Side-chain preferences of a minibinder against a CarD-like protein

The target is a CarD-like/TRCF RNAP-interacting domain-containing protein from Acidobacteriota. Its binding site is a largely hydrophobic surface of beta strands, bordered by a loop and a helical stretch.

The target sequence, which may represent only part of the protein, is: MHSGKKSKLGGDVAFDVGDKVIYPNHGLGVVEAIEDKTIMGTTCGFYQLRMVSSDTTVLVPVGNIESVGLRRAVSDDGIDRLYRRLANGKIDNHQNWKGRFKDNSDKMRSGSIEDAIEVLKNLTFLSKSKSLSFREKRMLDKAKFFVVSEIAEVSNEPVKSVDERVDKSLERCFASKARAAAAAASRAKKTTKTAKASTRSSSRRTSRAVRAS

The starting design is a helical minibinder of 92 residues: SLEAFVRAEIRRMPVSANANPVVIVLYALGFIPDPAERRRLDSILLDGVMGQVERSGHSPEEKQRIREAYVDAFEEFATPEVAEKAREYLHQ

Helix 2 of the binder lies against the target's strands, where its Asn20 hydrogen-bonds to the backbone and its larger side chains cover target Ile39, Cys44, Phe46, Leu59 and Pro61. Helix 1 meets the target loop at Met40, and helix 4 reaches target Asn64 and Val68. All structures and binding effects described here are computed rather than measured, and may be mistaken. Each step makes one or more replacements in the current lead, the best design so far, and is judged against it.

The first step is N20Y, and with it in place, predicted binding falls. Binder Asn20 hydrogen-bonds to the backbone of target Thr57 and Leu59 and rests against Val58 and Leu59. A small amide suits exposed strand backbone, and a tyrosine ring probably cannot reproduce that geometry, although the variant cannot be placed reliably on the target. The starting design remains the current lead.

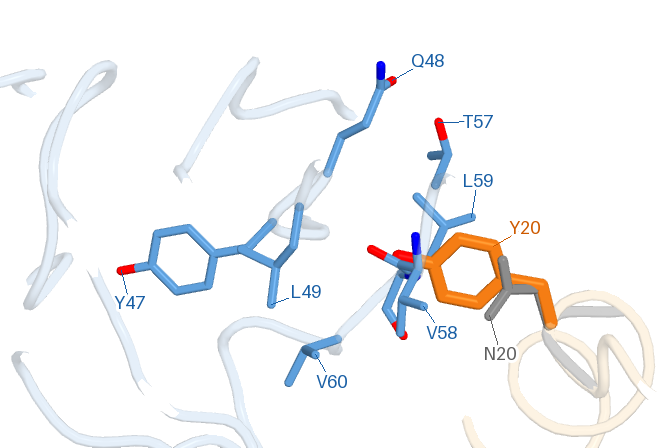
N20Y laid onto the earlier pose near target Thr57, Val58 and Leu59, with the old side chain gray, the new one orange and target residues blue. Here and below, any dashes link polar atoms that lie close in one sampled model; the description keeps to bonds found in a majority of the models.

Were the binder to take on I24F and E76H, the predicted result would be a loss of binding. Binder Ile24 sits among target Lys37, Ile39, Phe46 and Leu59, while Glu76, on helix 4, touches target Val68. Phenylalanine may crowd the first site, and histidine removes a negative charge at the second. With no dependable model of the complex, neither can be singled out, and both are dropped.

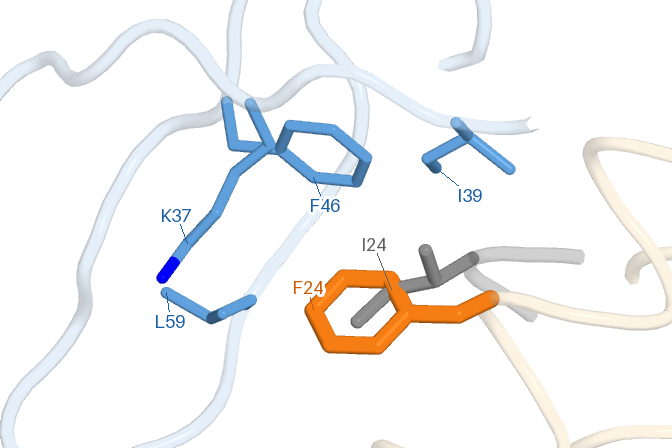
I24F among target Lys37, Ile39, Phe46 and Leu59.

Once L29A is made, the modelled interaction with the target is preserved at about the level of the current lead. Leu29, on binder helix 2, leans on target Met40, which alanine hardly reaches, and the hydrogen bond from binder Asn20 to target Thr57 also disappears. The leucine contact thus seems dispensable, but the replacement offers no advantage and is not kept.

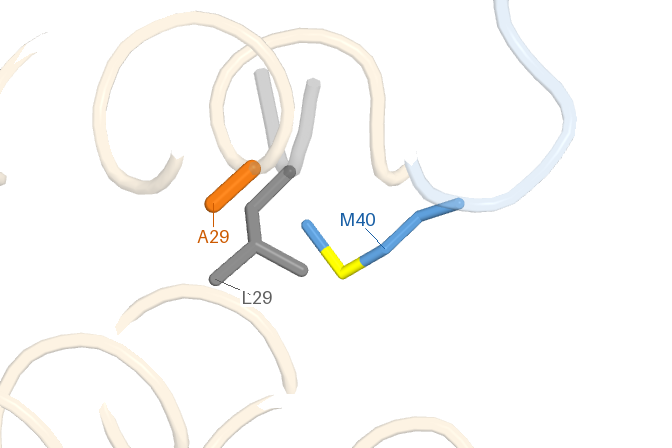
L29A beside target Met40.

Following N20R, E76L and F77Y, the binder is expected to hold the target less tightly. In the current lead, Phe77 of helix 4 lies against target Pro61, Asn64 and Val68. The step adds a hydroxyl to that ring, removes the neighbouring acid and exchanges the backbone-binding amide for a long cation. The new contacts are uncertain and the effects cannot be separated, and none of the replacements is retained.

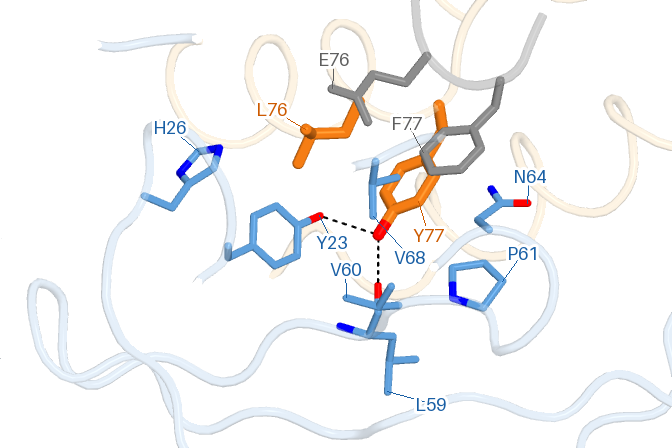
F77Y and E76L near target Tyr23, Pro61, Asn64 and Val68.

The predicted outcome for N20V with E76I, relative to the current lead, is a loss of binding. Valine is compact, but its side chain cannot hydrogen-bond to target Thr57 and Leu59 as binder Asn20 does. Isoleucine puts a branched hydrocarbon where an acid adjoined target Val68. Either could be responsible, and the variant's position is unresolved, so the current lead stands.

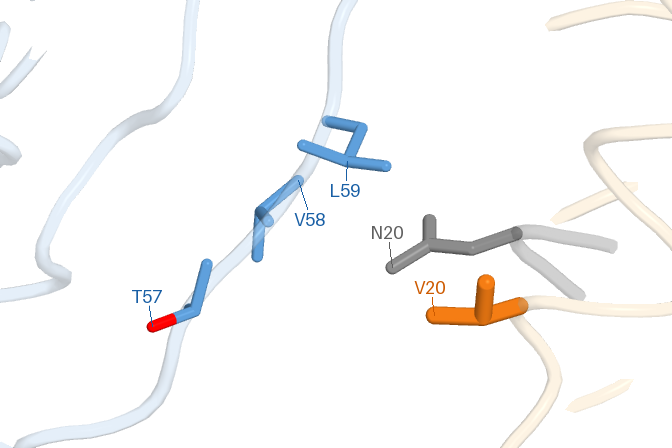
N20V beside target Thr57, Val58 and Leu59.

With F31I and E76M in place, computed binding falls. Binder Phe31, on helix 2, contacts target Cys44, and binder Glu76 contacts target Val68, but their successors cannot be located with confidence. Every variant so far that lacks the acid at position 76 has fared worse, which suggests a preference, though each carries other replacements too. The pair is set aside.

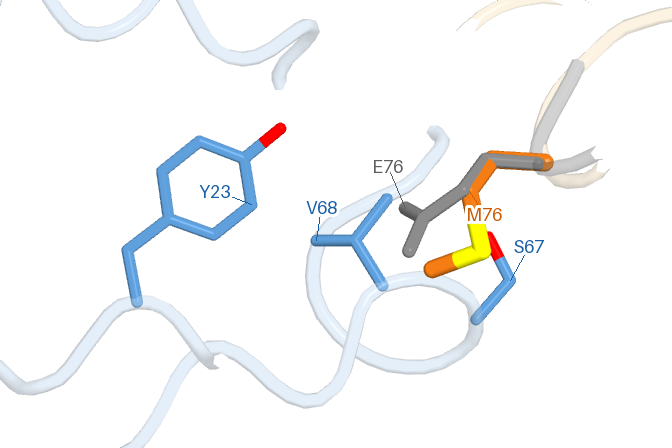
E76M laid onto the earlier pose, near target Tyr23, Ser67 and Val68.

Were the binder to take on F5Q, the result would be an improvement in predicted binding. Phe5, on binder helix 1, covers target Ile39 and Met40, whereas glutamine touches only Met40. Binder Val6 now reaches Met40 and binder Glu9 reaches Ile39, while binder Ala28 loses its contact with Ile39. A slimmer, flexible side chain may let the rest of helix 1 settle against the target. This variant becomes the current lead.

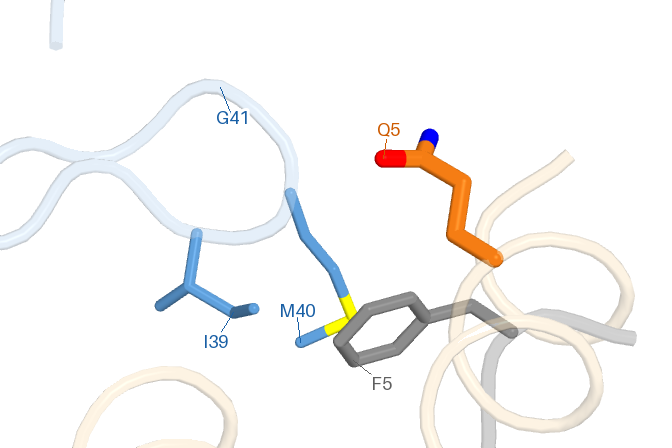
F5Q beside target Ile39, Met40 and Gly41.

Once V6W and V25I are made, the modelled interaction is severely undermined. In the current lead, binder Val6 touches target Met40 and binder Val25 touches target Ile39. Both replacements add bulk, tryptophan especially, where helices 1 and 2 meet this part of the target. Crowding is a plausible cause, but there is no trustworthy pose to confirm it, and both valines stay.

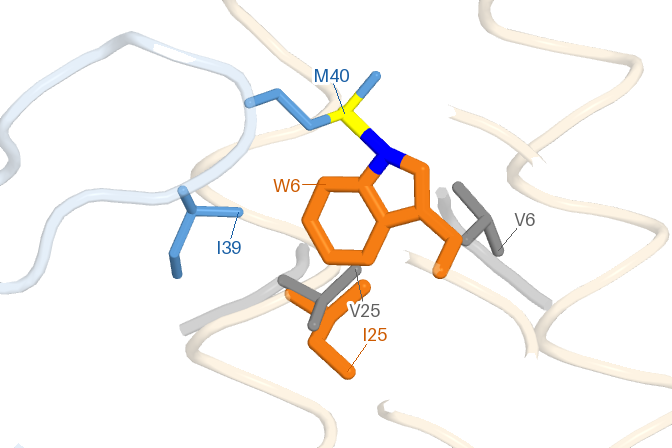
V6W and V25I near target Ile39 and Met40.

Following L2M, F31Y and E76D, the binder is predicted to bind more tightly. Binder Met2 lies against target Met40, which Leu2 only grazed. Binder Asp76 keeps the contact with target Val68 and gains a hydrogen bond to target Tyr23, perhaps because the shorter side chain positions its carboxylate better. Binder Tyr31 retains target Thr42 but gives up Cys44, and binder Val6 parts from Met40. The gain belongs to the replacements jointly, and all three enter the current lead.

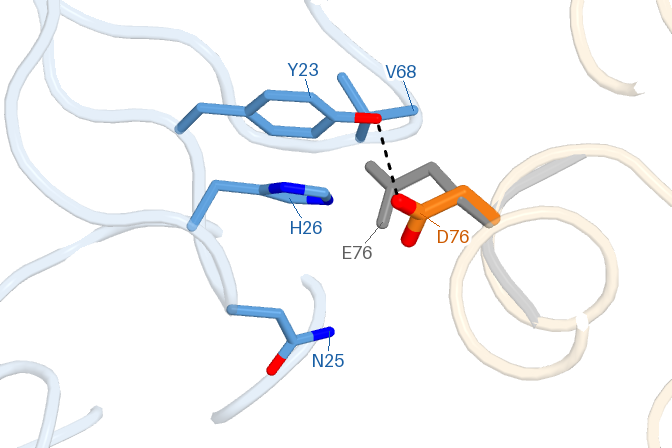
E76D, with the old binder laid onto the new pose, near target Tyr23, Asn25, His26 and Val68.

The computed outcome for I24F, A28M and Y31N, set against the current lead, is a large loss of binding. Binder Ile24 is already closely surrounded, Ala28 lies at the fringe of target Ile39 and Met40, and Tyr31 rests on target Thr42. Enlarging positions 24 and 28, a helical turn apart, could hold helix 2 off the strands, although no reliable arrangement emerges to test this. The current lead is unchanged.

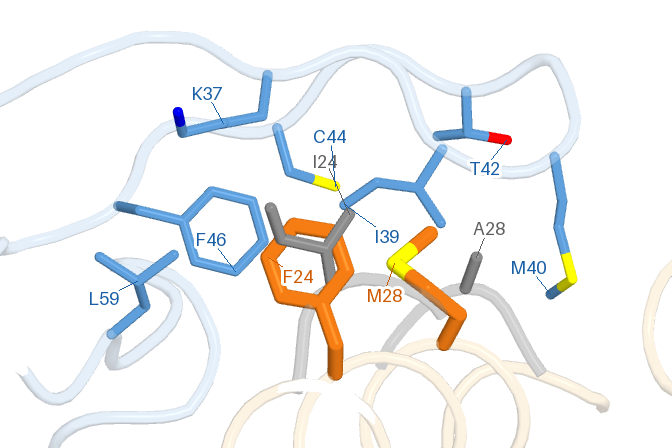
I24F and A28M among target Lys37, Ile39, Met40, Phe46 and Leu59.

With G57D, E84A and H91R in place, predicted binding stays about level. Binder positions 57 and 91 lie in loops and position 84 in helix 5, and none makes a persistent contact with the target before or after. Changes of charge there appear to matter little, and they are not carried forward.

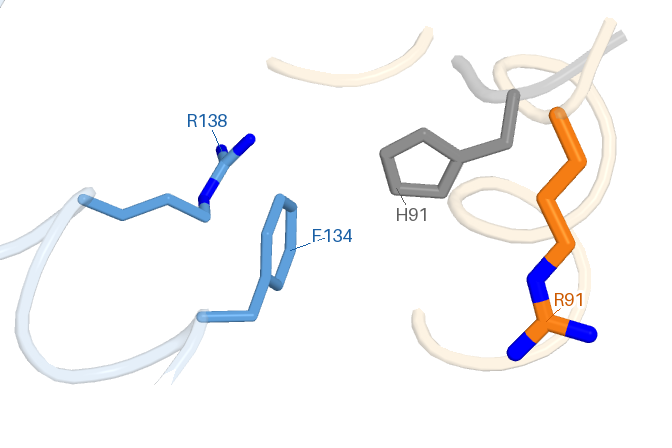
H91R with target Phe134 and Arg138.

Were the binder to take on Y27A and Y31F, the predicted result would be a large improvement in binding. Tyr27, on binder helix 2, touches target Cys44, Phe46, Pro61, Gly63 and Asn64 and hydrogen-bonds to the Gly63 backbone. Alanine keeps only the nonpolar partners Cys44, Phe46 and Pro61. Meanwhile, the restored binder Phe31 adds target Cys44 to Thr42, binder Val6 regains target Met40 and binder Phe77 reaches target Val60, although binder Asn20 loses target Val58.

A methyl group at position 27 may allow a closer overall fit that is worth more than the tyrosine's own contacts, though the two replacements are not tested separately. Both pass into the current lead.

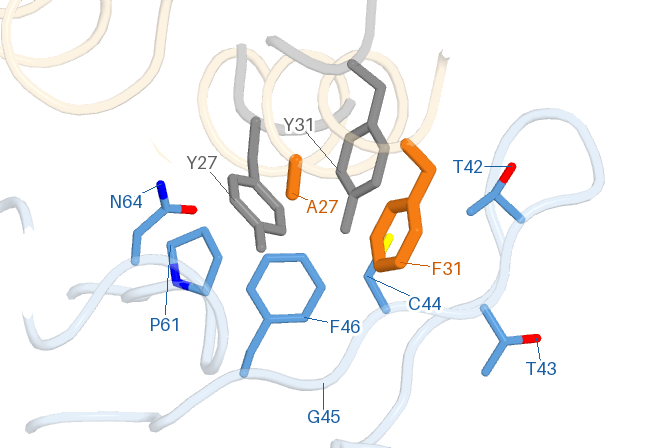
Y27A and Y31F near target Thr42, Cys44, Phe46, Pro61 and Asn64.

Once N20L is made, the computed interaction is weakened. Leucine lies against target Val58 and Leu59 but forms none of the hydrogen bonds that binder Asn20 makes to the backbone of Thr57 and Leu59. Because the two side chains are similar in shape, the loss points to the polar amide as the useful feature. Asn20 is retained.

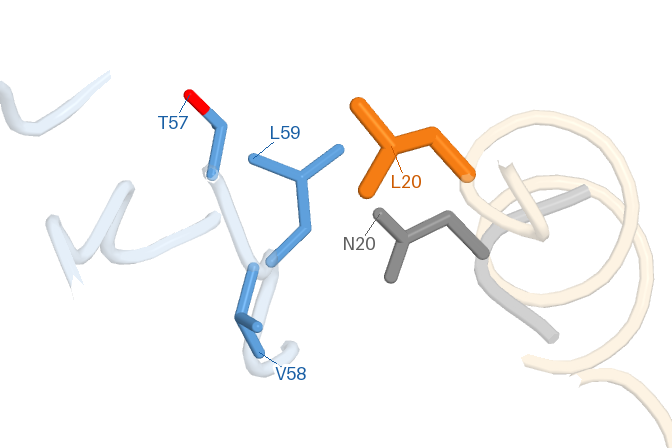
N20L beside target Thr57, Val58 and Leu59.

Following F31V, the binder is expected to bind about as tightly as the current lead. Valine keeps the contact with target Thr42 but falls short of Cys44. An aromatic ring at binder position 31 therefore seems unnecessary in this setting, though with nothing gained, Phe31 stays.

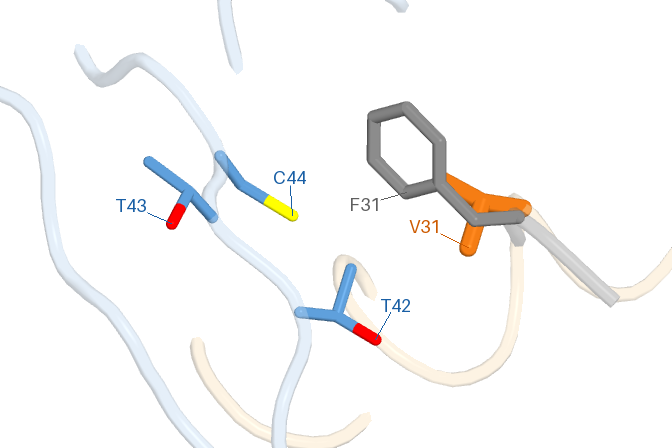
F31V beside target Thr42, Thr43 and Cys44.

The predicted binding outcome for I24E with F31R, compared with the current lead, is a wash. Binder Glu24 keeps the isoleucine's contacts with target Lys37, Ile39, Phe46 and Leu59 and adds a salt bridge to Lys37. Binder Arg31 stays on target Thr42 and trades Cys44 for a hydrogen bond to the Thr43 backbone. Binder Ala28 takes over from Glu9 against target Ile39, and binder Asn20 regains target Val58. The new polar bonds may only repay the cost of drawing charged groups out of water. Neither replacement is adopted.

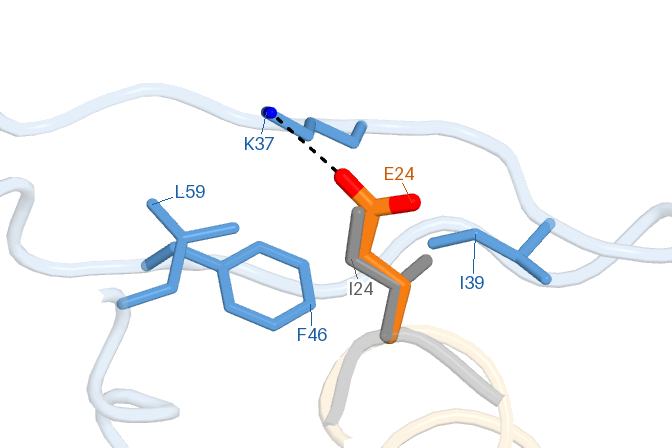
I24E among target Lys37, Ile39, Phe46 and Leu59.

With F31V and E75D in place, modelled binding stays roughly level. Valine again touches target Thr42 without Cys44, and binder Asn20 picks up target Val58. Binder position 75, on helix 4, has no lasting target contact as either acid. The result agrees with that of F31V alone, and the current lead holds.

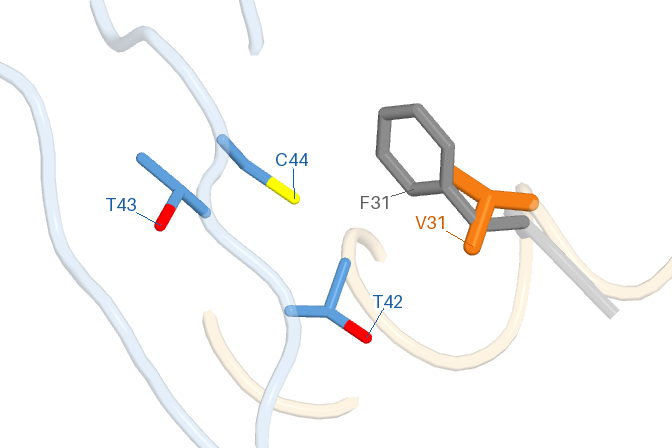
F31V, in the variant also carrying E75D, near target Thr42, Thr43 and Cys44.

Were the binder to take on D72E, the result would be essentially no change in predicted binding. The longer acid, on binder helix 4, rests against target His26, which aspartate only brushes, and binder Asn20 again touches target Val58. These additions seem too peripheral to count for much, and Asp72 remains.

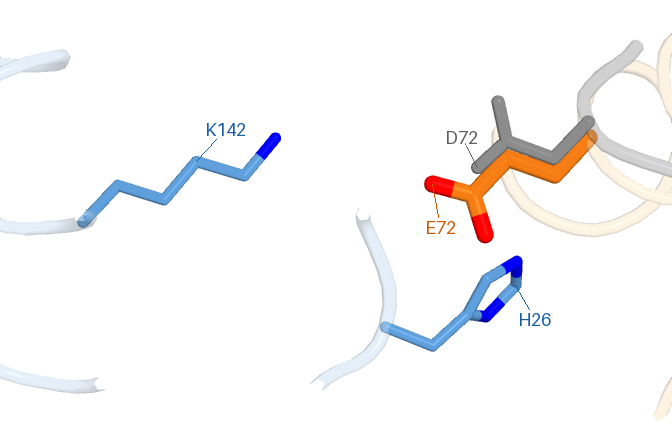
D72E with target His26 and Lys142.

Once A36D is made, the computed interaction is preserved much as in the current lead. Position 36, on binder helix 3, does not consistently engage the target in either form. Binder Phe77 loses its contact with target Val60, a shift that the local contacts do not explain. The replacement is not kept.

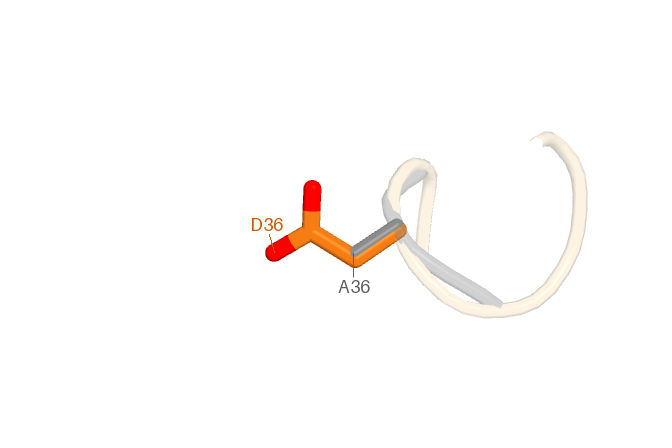
A36D, with the old binder laid onto the new pose and no target residue near enough to be drawn.

The best design overall is the one produced by the Y27A and Y31F step, and it is predicted to bind far better than the starting design, with a confidently modelled interface. It carries L2M, F5Q, Y27A and E76D, position 31 having returned to phenylalanine.

Its sequence is: SMEAQVRAEIRRMPVSANANPVVIVLAALGFIPDPAERRRLDSILLDGVMGQVERSGHSPEEKQRIREAYVDAFEDFATPEVAEKAREYLHQ

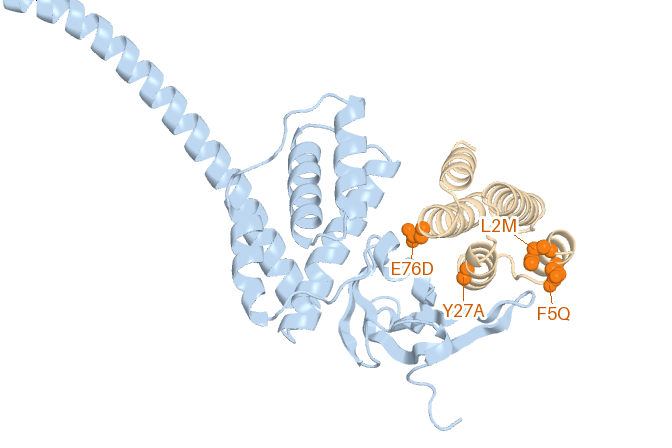
The whole final complex, with the target pale blue, the binder pale orange and the side chains that differ from the start as orange spheres.

Against this target, the predictions favor a binder whose helix 2 fits closely on the strands. They favor asparagine at binder position 20, bonded to the backbone of target Thr57 and Leu59, where tyrosine and leucine each do worse. Compact nonpolar side chains suit the adjacent surface, with binder Val23 on target Pro61, Ile24 among target Ile39, Phe46 and Leu59, and Ala27 over target Cys44, Phe46 and Pro61. Binder position 31 is more permissive, accepting valine, or arginine alongside Glu24, without benefit.

On the flanks, the predictions favor glutamine over phenylalanine at binder position 5, with Met2, Val6 and Glu9 also gathered around target Met40. On helix 4, the preferred design presents Asp76 to target Tyr23 and the ring of Phe77 to target Val60, Pro61 and Val68. Removing the Asn20 amide is the clearest thing to avoid. Large side chains at binder positions 6, 24, 27 and 28 and loss of the acid at 76 also appear unfavorable, although that evidence comes only from combined replacements.